Substitutions in a nanobody against a cupin protein

The target is Cupin 2 conserved barrel domain-containing protein, from Chlorophyta.

Target sequence: MGLAQAKVVTMDDKTTMEITLKPGFDWVKEVSPKLPGCPEWCPANHFGYLQSGTMKINYKDGSTETVNAGSSYNIPPGHLPEVIGDVPCVMVEFSQSTAAVVKEMKD

Starting nanobody, numbered sequentially along the chain: EVQLVESGGGLVQPGRSLTLSCAASGFPLDFVWMGWYRQAPGKQRELVAAIFGGYAAYADSVKGRFTISRDNAKNSIYLQMNSLRPEDTALYYCAASFEFDPQYYWGQGTQVTVSS

Predicted structure:
């Protein structure tokens, strides 16, 4: 995506995703078209930590939430992120599930 | 590395049920959408069902008969296929894509044949 990038890292059975959202990032324009059904709202739960920037979360019911750098977040399905200001949002998300091990036990 | 392994295909009579499984490795399911596609001979590959977060989508032709589900502990998705019809005969593929990555990952496919 032009205004978003991500890096998935798996360490044994733990997985993180580093995400950068640049100012002007629009989930409906950049992500939704690649998903089945082209959803108007992100259907995923996002659990992570905002390292830098300020992120506004818009919900289906019209409510909003602001996440500041240095805060953890747990964002339920049915949301859209918005980068506030000119500072990119950099975050790390933590998988709530265990990835299957790709390597067998070492001898 | 990303791997998808389908299982559960076979020959079944019309009206019977079958469960397909797809085991994923190299990524946890909560970062990806996953789904089932099928391809009948002479036809294009078509979406059957998909799951992403708490969202599931189904092709009109399977609504009410098929259910997609996810087991994050087993890093697997399933397709419960009830009331099978001959037109459901196809090679069924598991697919995955990360939310911010347009690349699709595909399994090898598992054959479902519905015939008297």
């Amino acid at each position: 995506m032009g205004l978003a990038q991500a890096k998935v890292v798996t360490m044994d059975d733990k997985t993180t995703m580093e995400i950068t959202l640049k100012p002007g990032f629009d989930w409906v324009k950049e992500v939704s078209p690649k998903l089945p059904g082209c959803p108007e709202w992100c259907p995923a739960n996002h659990f992570g930590y905002l390292q830098s920037g300020t992120m506004k979360i818009n919900y289906k019911d019209g409510s909003t939430e602001t996440v500041n750098a240095g805060s953890s977040y747990n964002i339920p399905p049915g949301h859209l992120p918005e980068v506030i200001g000119d500072v990119p949002c950099v975050m790390v998300e933590f998988s709530q599930s265990t990835a299957a091990v790709v390597k067998e036990m070492k001898d | 590395e990303v791997q998808l392994v389908e299982s559960g295909g076979g020959l079944v009579q019309p009206g019977r049920s079958l469960t397909l499984s797809c085991a994923a490795s190299g990524f946890p399911l909560d970062f990806v959408w996953m789904g089932w596609y099928r391809q009948a001979p002479g036809k294009q590959r078509e979406l059957v069902a998909a799951i992403f977060g708490g969202y599931a989508a189904y092709a009109d032709s399977v609504k009410g008969r098929f259910t997609i589900s996810r087991d994050n502990a087993k890093n697997s998705i399933y397709l419960q296929m009830n009331s099978l019809r001959p037109e459901d005969t196809a090679l069924y593929y598991c697919a995955a894509s990360f939310e911010f990555d347009p690349q699709y990952y595909w399994g090898q496919g598992t054959q479902v044949t519905v015939s008297s």

Nothing was measured in a lab: every structure and every outcome here is a computed prediction.

1. Q: What do the binder substitutions Gly54→Leu in CDR2 and Glu99→Thr and Pro102→Glu in CDR3 do? A: The variant ranks lower, so the start remains the working design. Glu102 gains a salt bridge to target Lys34, but the shorter Thr99 loses glutamate's hydrogen bonds to target Trp27 and His46, which may matter more. Leu54 finds no lasting contact.

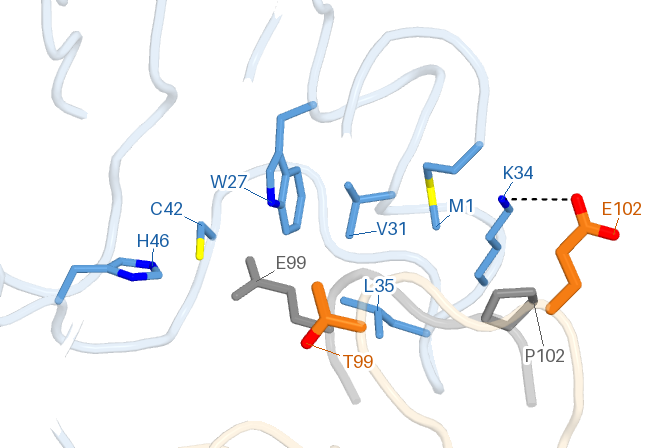
Glu99→Thr and Pro102→Glu near target Trp27, Lys34 and His46, with old side chains gray, new ones orange and target residues blue. Here and below, any dashes link polar atoms that lie close in one sampled model; only those that persist from model to model count as bonds in the text.

2. Q: How do Phe31→Met in CDR1, Phe52→Leu in CDR2 and Phe98→Leu in CDR3 fare? A: Predicted affinity is far lower, and the nanobody cannot be placed reliably. Binder Phe31 lay against target residues 15–17 and 93–95, Phe52 against Leu35, Pro43 and Ala44, and Phe98 against Val8. Removing all these rings together may cost too much packing.

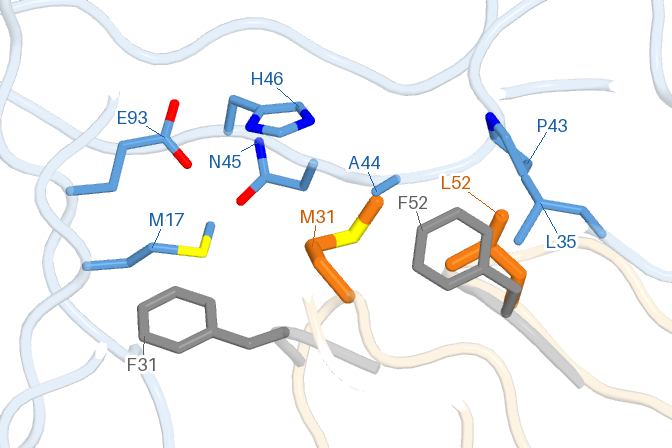
Phe31→Met and Phe52→Leu laid onto the earlier pose, near target Met17, Leu35 and Pro43.

3. Q: What follows from Trp33→Ile in CDR1 and Ser97→Thr in CDR3? A: The pair ranks far higher and enters the working design. Trp33 rested on target Leu35 and Pro36, whereas Ile33 meets Lys34 and Leu35. Thr97 touches and hydrogen-bonds to target Lys34, where serine had no stable partner. The smaller residue at 33 may let neighbouring loops settle closer, though neither substitution is tested alone.

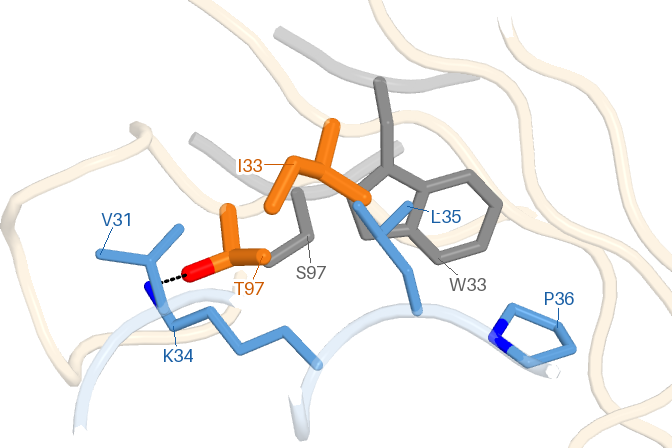
Trp33→Ile and Ser97→Thr beside target Lys34, Leu35 and Pro36.

4. Q: What about Phe98→Asp and Pro102→Leu, both in CDR3? A: They are predicted to impair binding. Asp98 keeps the backbone hydrogen bond to target Lys34 but leaves Val8, a nonpolar neighbour that probably suits a carboxylate poorly. Leu102 only grazes target Met1 and Lys34.

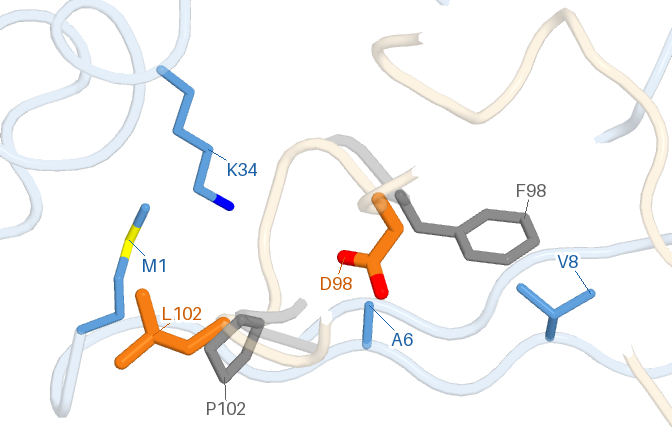
Phe98→Asp and Pro102→Leu with target Met1, Val8 and Lys34.

5. Q: How does the design respond to Gly54→Tyr and Glu99→Ser? A: It ranks far lower, and the pose moves. The backbone hydrogen bond from Gly54 to target Pro43 disappears, as do the bonds from Glu99 to target Trp27 and His46. Serine is probably too short to reach them, and tyrosine adds no stable contact in return.

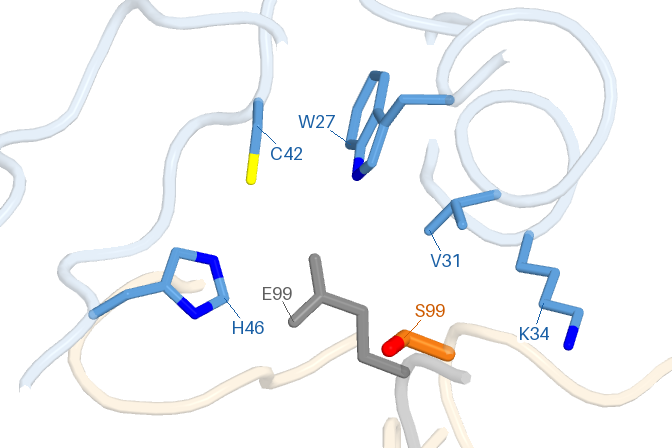
Glu99→Ser among target Trp27, Val31 and His46.

6. Q: What is the effect of Phe31→Tyr with Thr97→Ile? A: Predicted affinity is much lower. Tyr31 hydrogen-bonds to the backbone of target Phe94 but gives up Thr15 and Thr16. Ile97 still touches target Lys34, yet lacks the hydroxyl needed to bond with it. Either loss could contribute.

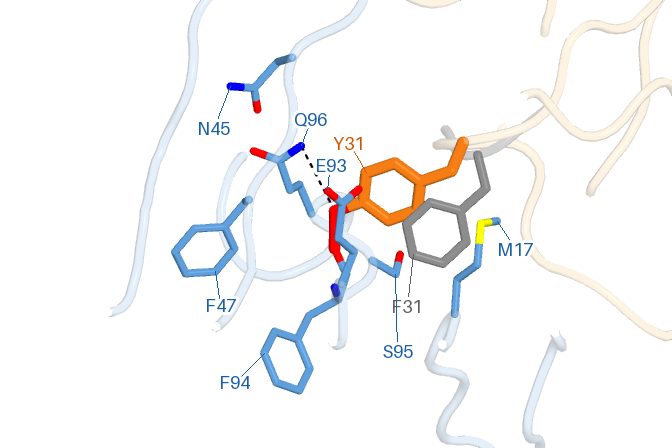
Phe31→Tyr near target Met17, Glu93, Phe94 and Ser95.

7. Q: Where do Ala57→Tyr in CDR2 and Phe98→Leu leave the design? A: It ranks far lower. Tyr57 extends alanine's contact with target Pro36 to Gly37, and Leu98 keeps phenylalanine's partners. Binder Phe100 loses target Met17, but the contacts hardly explain so large a drop.

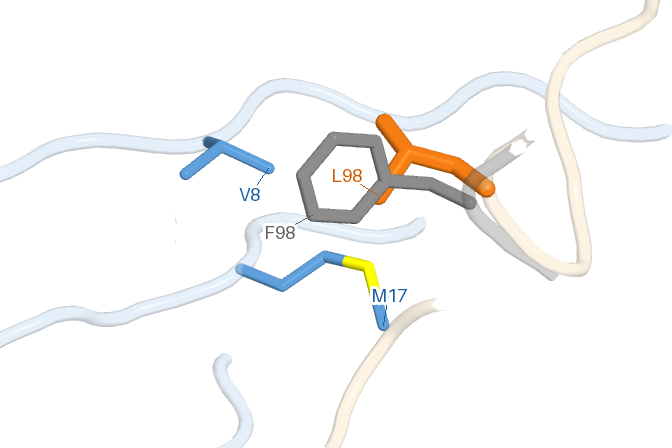
Phe98→Leu beside target Val8 and Met17.

8. Q: What happens with Gly26→Ser in CDR1 and Phe100→Tyr in CDR3? A: Predicted affinity is about the same, and the working design stands. Position 26 still just brushes target Thr10. Tyr100 loses target Val31 but stays in the largely nonpolar pocket of Ala4, Met17, Ile19, Leu21, Phe25 and His46, which seems to accept either ring.

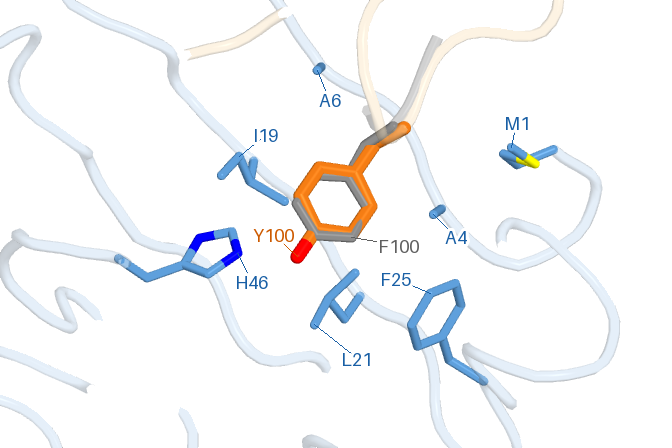
Phe100→Tyr among target Ile19, Leu21, Phe25 and His46.

9. Q: How do Ala50→Val in CDR2, Phe98→Leu and Phe100→Leu compare with the working design? A: They are predicted to impair binding severely. Positions 50 and 98 keep their partners, while Leu100 retains only target Ala4, Ile19 and Phe25. Leucine probably underfills the pocket, although the other substitutions may share the blame.

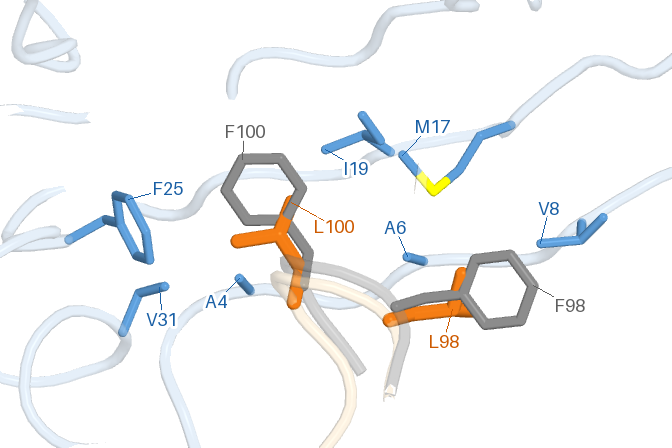
Phe100→Leu and Phe98→Leu with target Val8, Met17, Ile19 and Phe25.

10. Q: What comes of Ile33→Phe and Glu99→Tyr? A: This variant ranks far lower. Phe33 trades target Lys34 for Pro36 and Pro43, and Tyr99 hydrogen-bonds to target His46 and Glu93 but not Trp27. The bulkier rings may displace their neighbours, since binder Phe52 loses target Leu35 and Gly54 loses its bond to Pro43.

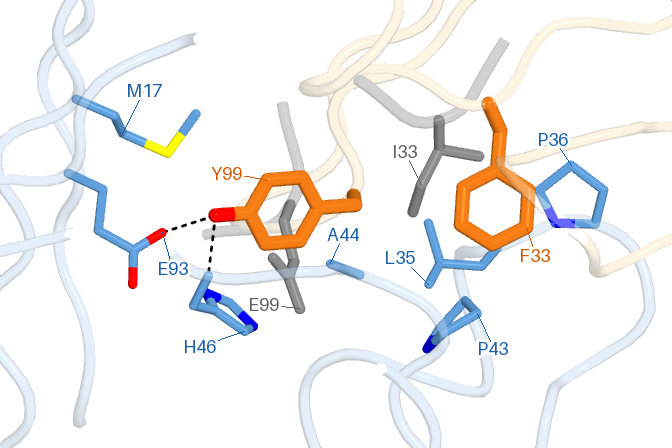
Glu99→Tyr and Ile33→Phe near target Leu35, Pro36, His46 and Glu93.

11. Q: What do Pro28→Trp and Asp30→Thr do in CDR1? A: Predicted affinity is lower. Trp28 leaves target Ser95 and Ser97 for Asp13 and Lys14, bonding to the Asp13 backbone. That apparently fails to repay the loss of Asp30's hydrogen bonds to target Ser95 and the backbone of Gln96 and Ser97.

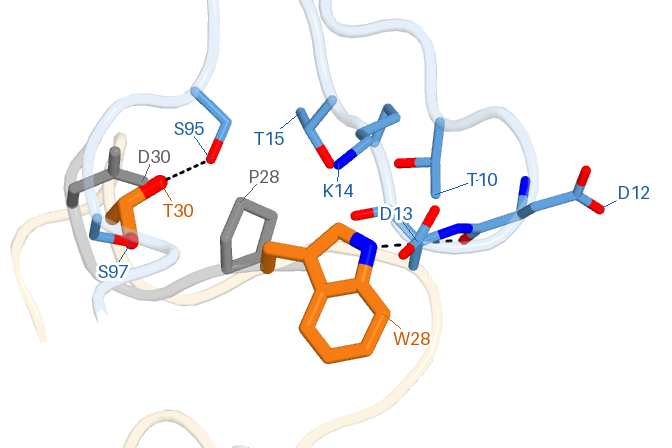
Pro28→Trp and Asp30→Thr with target Asp13, Thr15, Ser95 and Ser97.

12. Q: How does Phe52→Tyr fare alongside Phe100→Asn and Tyr104→Asn in CDR3? A: The combination ranks far lower and yields no trustworthy pose. Putting a small polar amide in Phe100's nonpolar pocket is a plausible cause. Tyr104 had only skimmed target Lys34, but the effects cannot be separated.

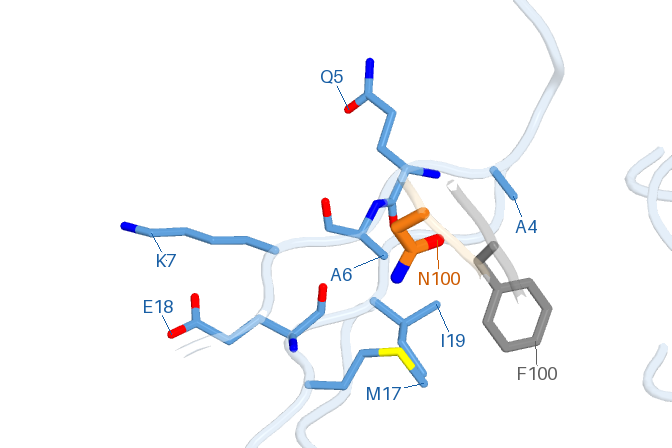
Phe100→Asn laid onto the earlier pose, near target Ala4, Met17 and Ile19.

13. Q: What about Phe27→Tyr in CDR1 and Tyr55→Phe in CDR2? A: They are predicted to impair binding. Tyr27 gains contact with target Val8. Phe55 still lies against target Leu35, Pro39 and Pro43, but without a hydroxyl it cannot bond to the Pro36 backbone. Binder Gly54 also loses its backbone bond, suggesting a looser hold on this target loop.

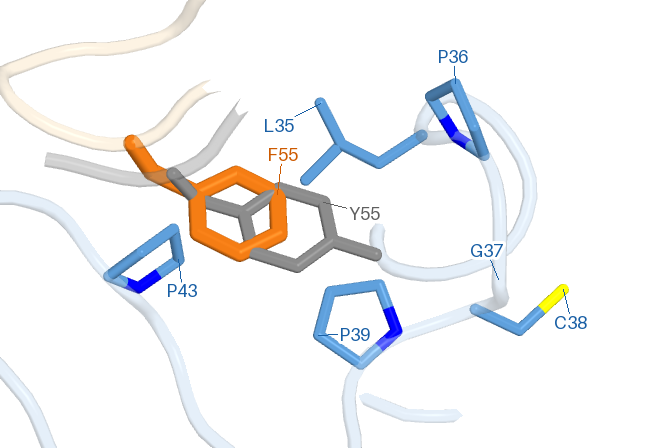
Tyr55→Phe beside target Leu35, Pro36, Pro39 and Pro43.

14. Q: What results from Phe31→Tyr with Glu99→Leu? A: Predicted affinity is far lower, with no dependable pose. Leucine cannot make glutamate's hydrogen bonds to target Trp27 and His46, which fits the other trials at position 99. However, Tyr31 also features in the drop in trial 6.

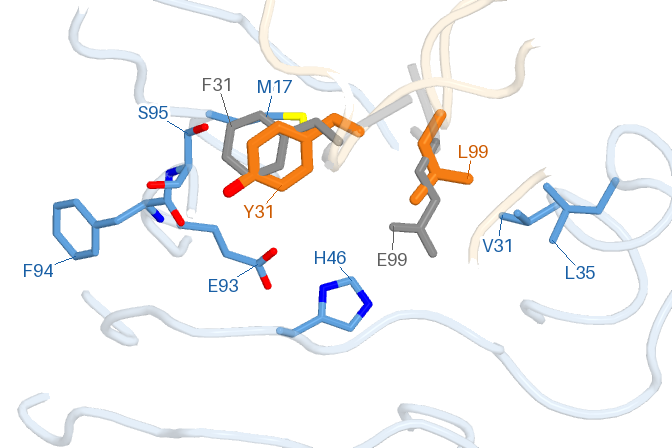
Phe31→Tyr and Glu99→Leu with target Met17, Val31, His46 and Phe94.

15. Q: What is the effect of Gly26→Trp, Phe52→Tyr and Phe98→Tyr? A: The ranking is essentially unchanged, and none is kept. Trp26 has no stable partner, Tyr98 preserves phenylalanine's contacts, and Tyr52 retains only target Ala44. The hydrogen bonds from binder Gly54 and Tyr55 vanish too, so their loss alone seems insufficient to explain trial 13.

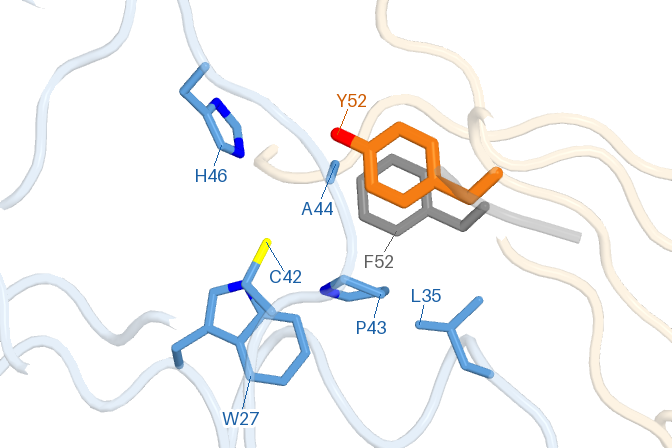
Phe52→Tyr near target Leu35, Pro43 and Ala44.

16. Q: How does the design respond to Phe31→Met and Ala57→Gly? A: They are predicted to improve binding, and both join the working design. Met31 releases target Thr15 and Thr16 but keeps Met17 and residues 93–95, while Gly57 nearly leaves target Pro36. Binder Gly26 gains a backbone bond to target Thr10, and Phe98 replaces Phe100 against target Met17. Added flexibility may let the loops reseat. Met31 alone seems unlikely to explain trial 2.

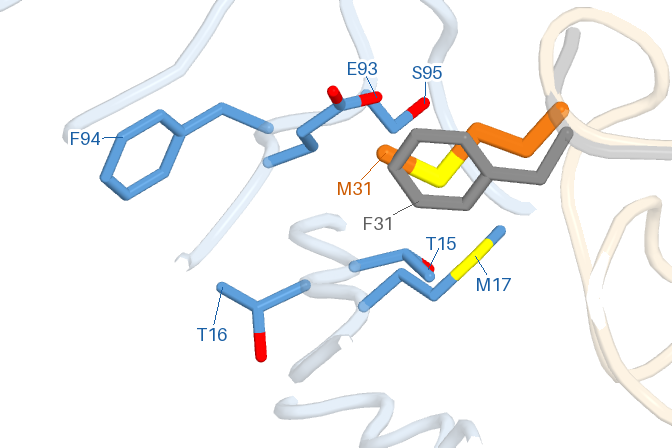
Phe31→Met among target Thr15, Met17, Glu93 and Phe94.

17. Q: What follows from Met31→Arg, Phe52→Ile and Gly57→Phe? A: The variant ranks far lower, and its placement is uncertain. Arginine brings charge to where methionine lay against target Met17, isoleucine removes the ring beside target Leu35 and Pro43, and phenylalanine adds bulk near target Pro36. Any of these could disturb the fit.

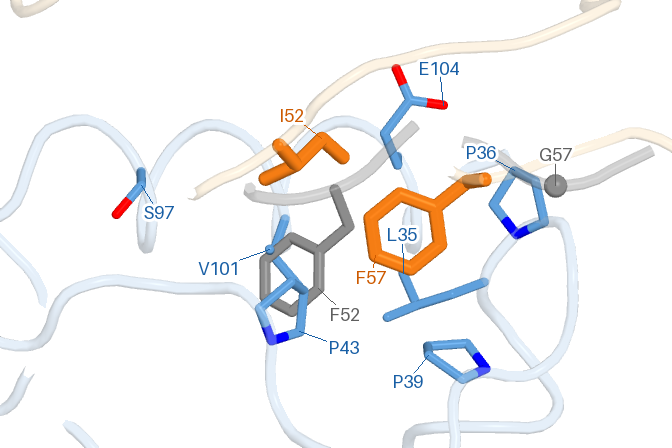
Phe52→Ile and Gly57→Phe with target Leu35, Pro36 and Pro43.

18. Q: What happens with Val32→Phe in CDR1, Phe98→Ser and Pro102→Asp? A: Predicted affinity is higher, and all are carried forward. Unlike valine, Phe32 reaches target Val8 and Met17, perhaps taking over from the ring removed at 98. Ser98 keeps target Met17 and the backbone bond to Lys34. Where proline only grazed target Lys34, Asp102 bonds to the backbone of target Met1. Binder Phe100 also gains a backbone bond to target Gln5.

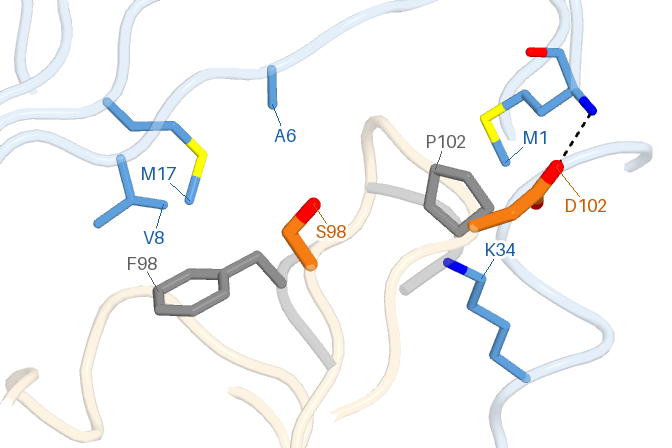
Phe98→Ser and Pro102→Asp near target Met1, Val8, Met17 and Lys34.

The best design overall comes from trial 18 and ranks far higher than the start. It carries Phe31→Met, Val32→Phe, Trp33→Ile, Ala57→Gly, Ser97→Thr, Phe98→Ser and Pro102→Asp.

Final sequence: EVQLVESGGGLVQPGRSLTLSCAASGFPLDMFIMGWYRQAPGKQRELVAAIFGGYAGYADSVKGRFTISRDNAKNSIYLQMNSLRPEDTALYYCAATSEFDDQYYWGQGTQVTVSS

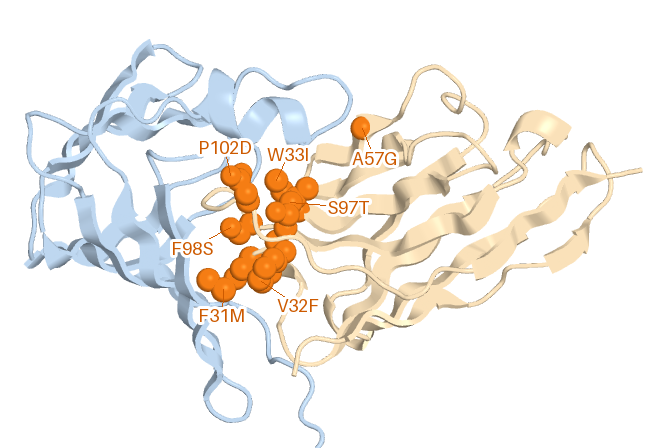
The final complex, with the target pale blue, the binder pale orange and side chains that differ from the start as orange spheres.

What does this target want from a binder? Substitutions came in groups, so individual preferences are inferences. In CDR3, the predictions favor an aromatic ring at 100 for the pocket around target Ile19 and Phe25, and glutamate at 99 to bond with target Trp27 and His46. They favor compact Ile33 with hydroxyl-bearing Thr97 at target Lys34, and a ring at 32 or 98 over target Val8. Along target residues 93–96, they favor Asp30 for hydrogen bonds and methionine or phenylalanine at 31 for packing. In CDR2, they favor aromatics at 52 and 55 and small residues at 54 and 57, facing the target loop from Leu35 to Ala44.

The predictions argue against replacing Glu99, shrinking the side chain at 100, adding bulk at 33, 54 or 57, and removing several interface rings at once.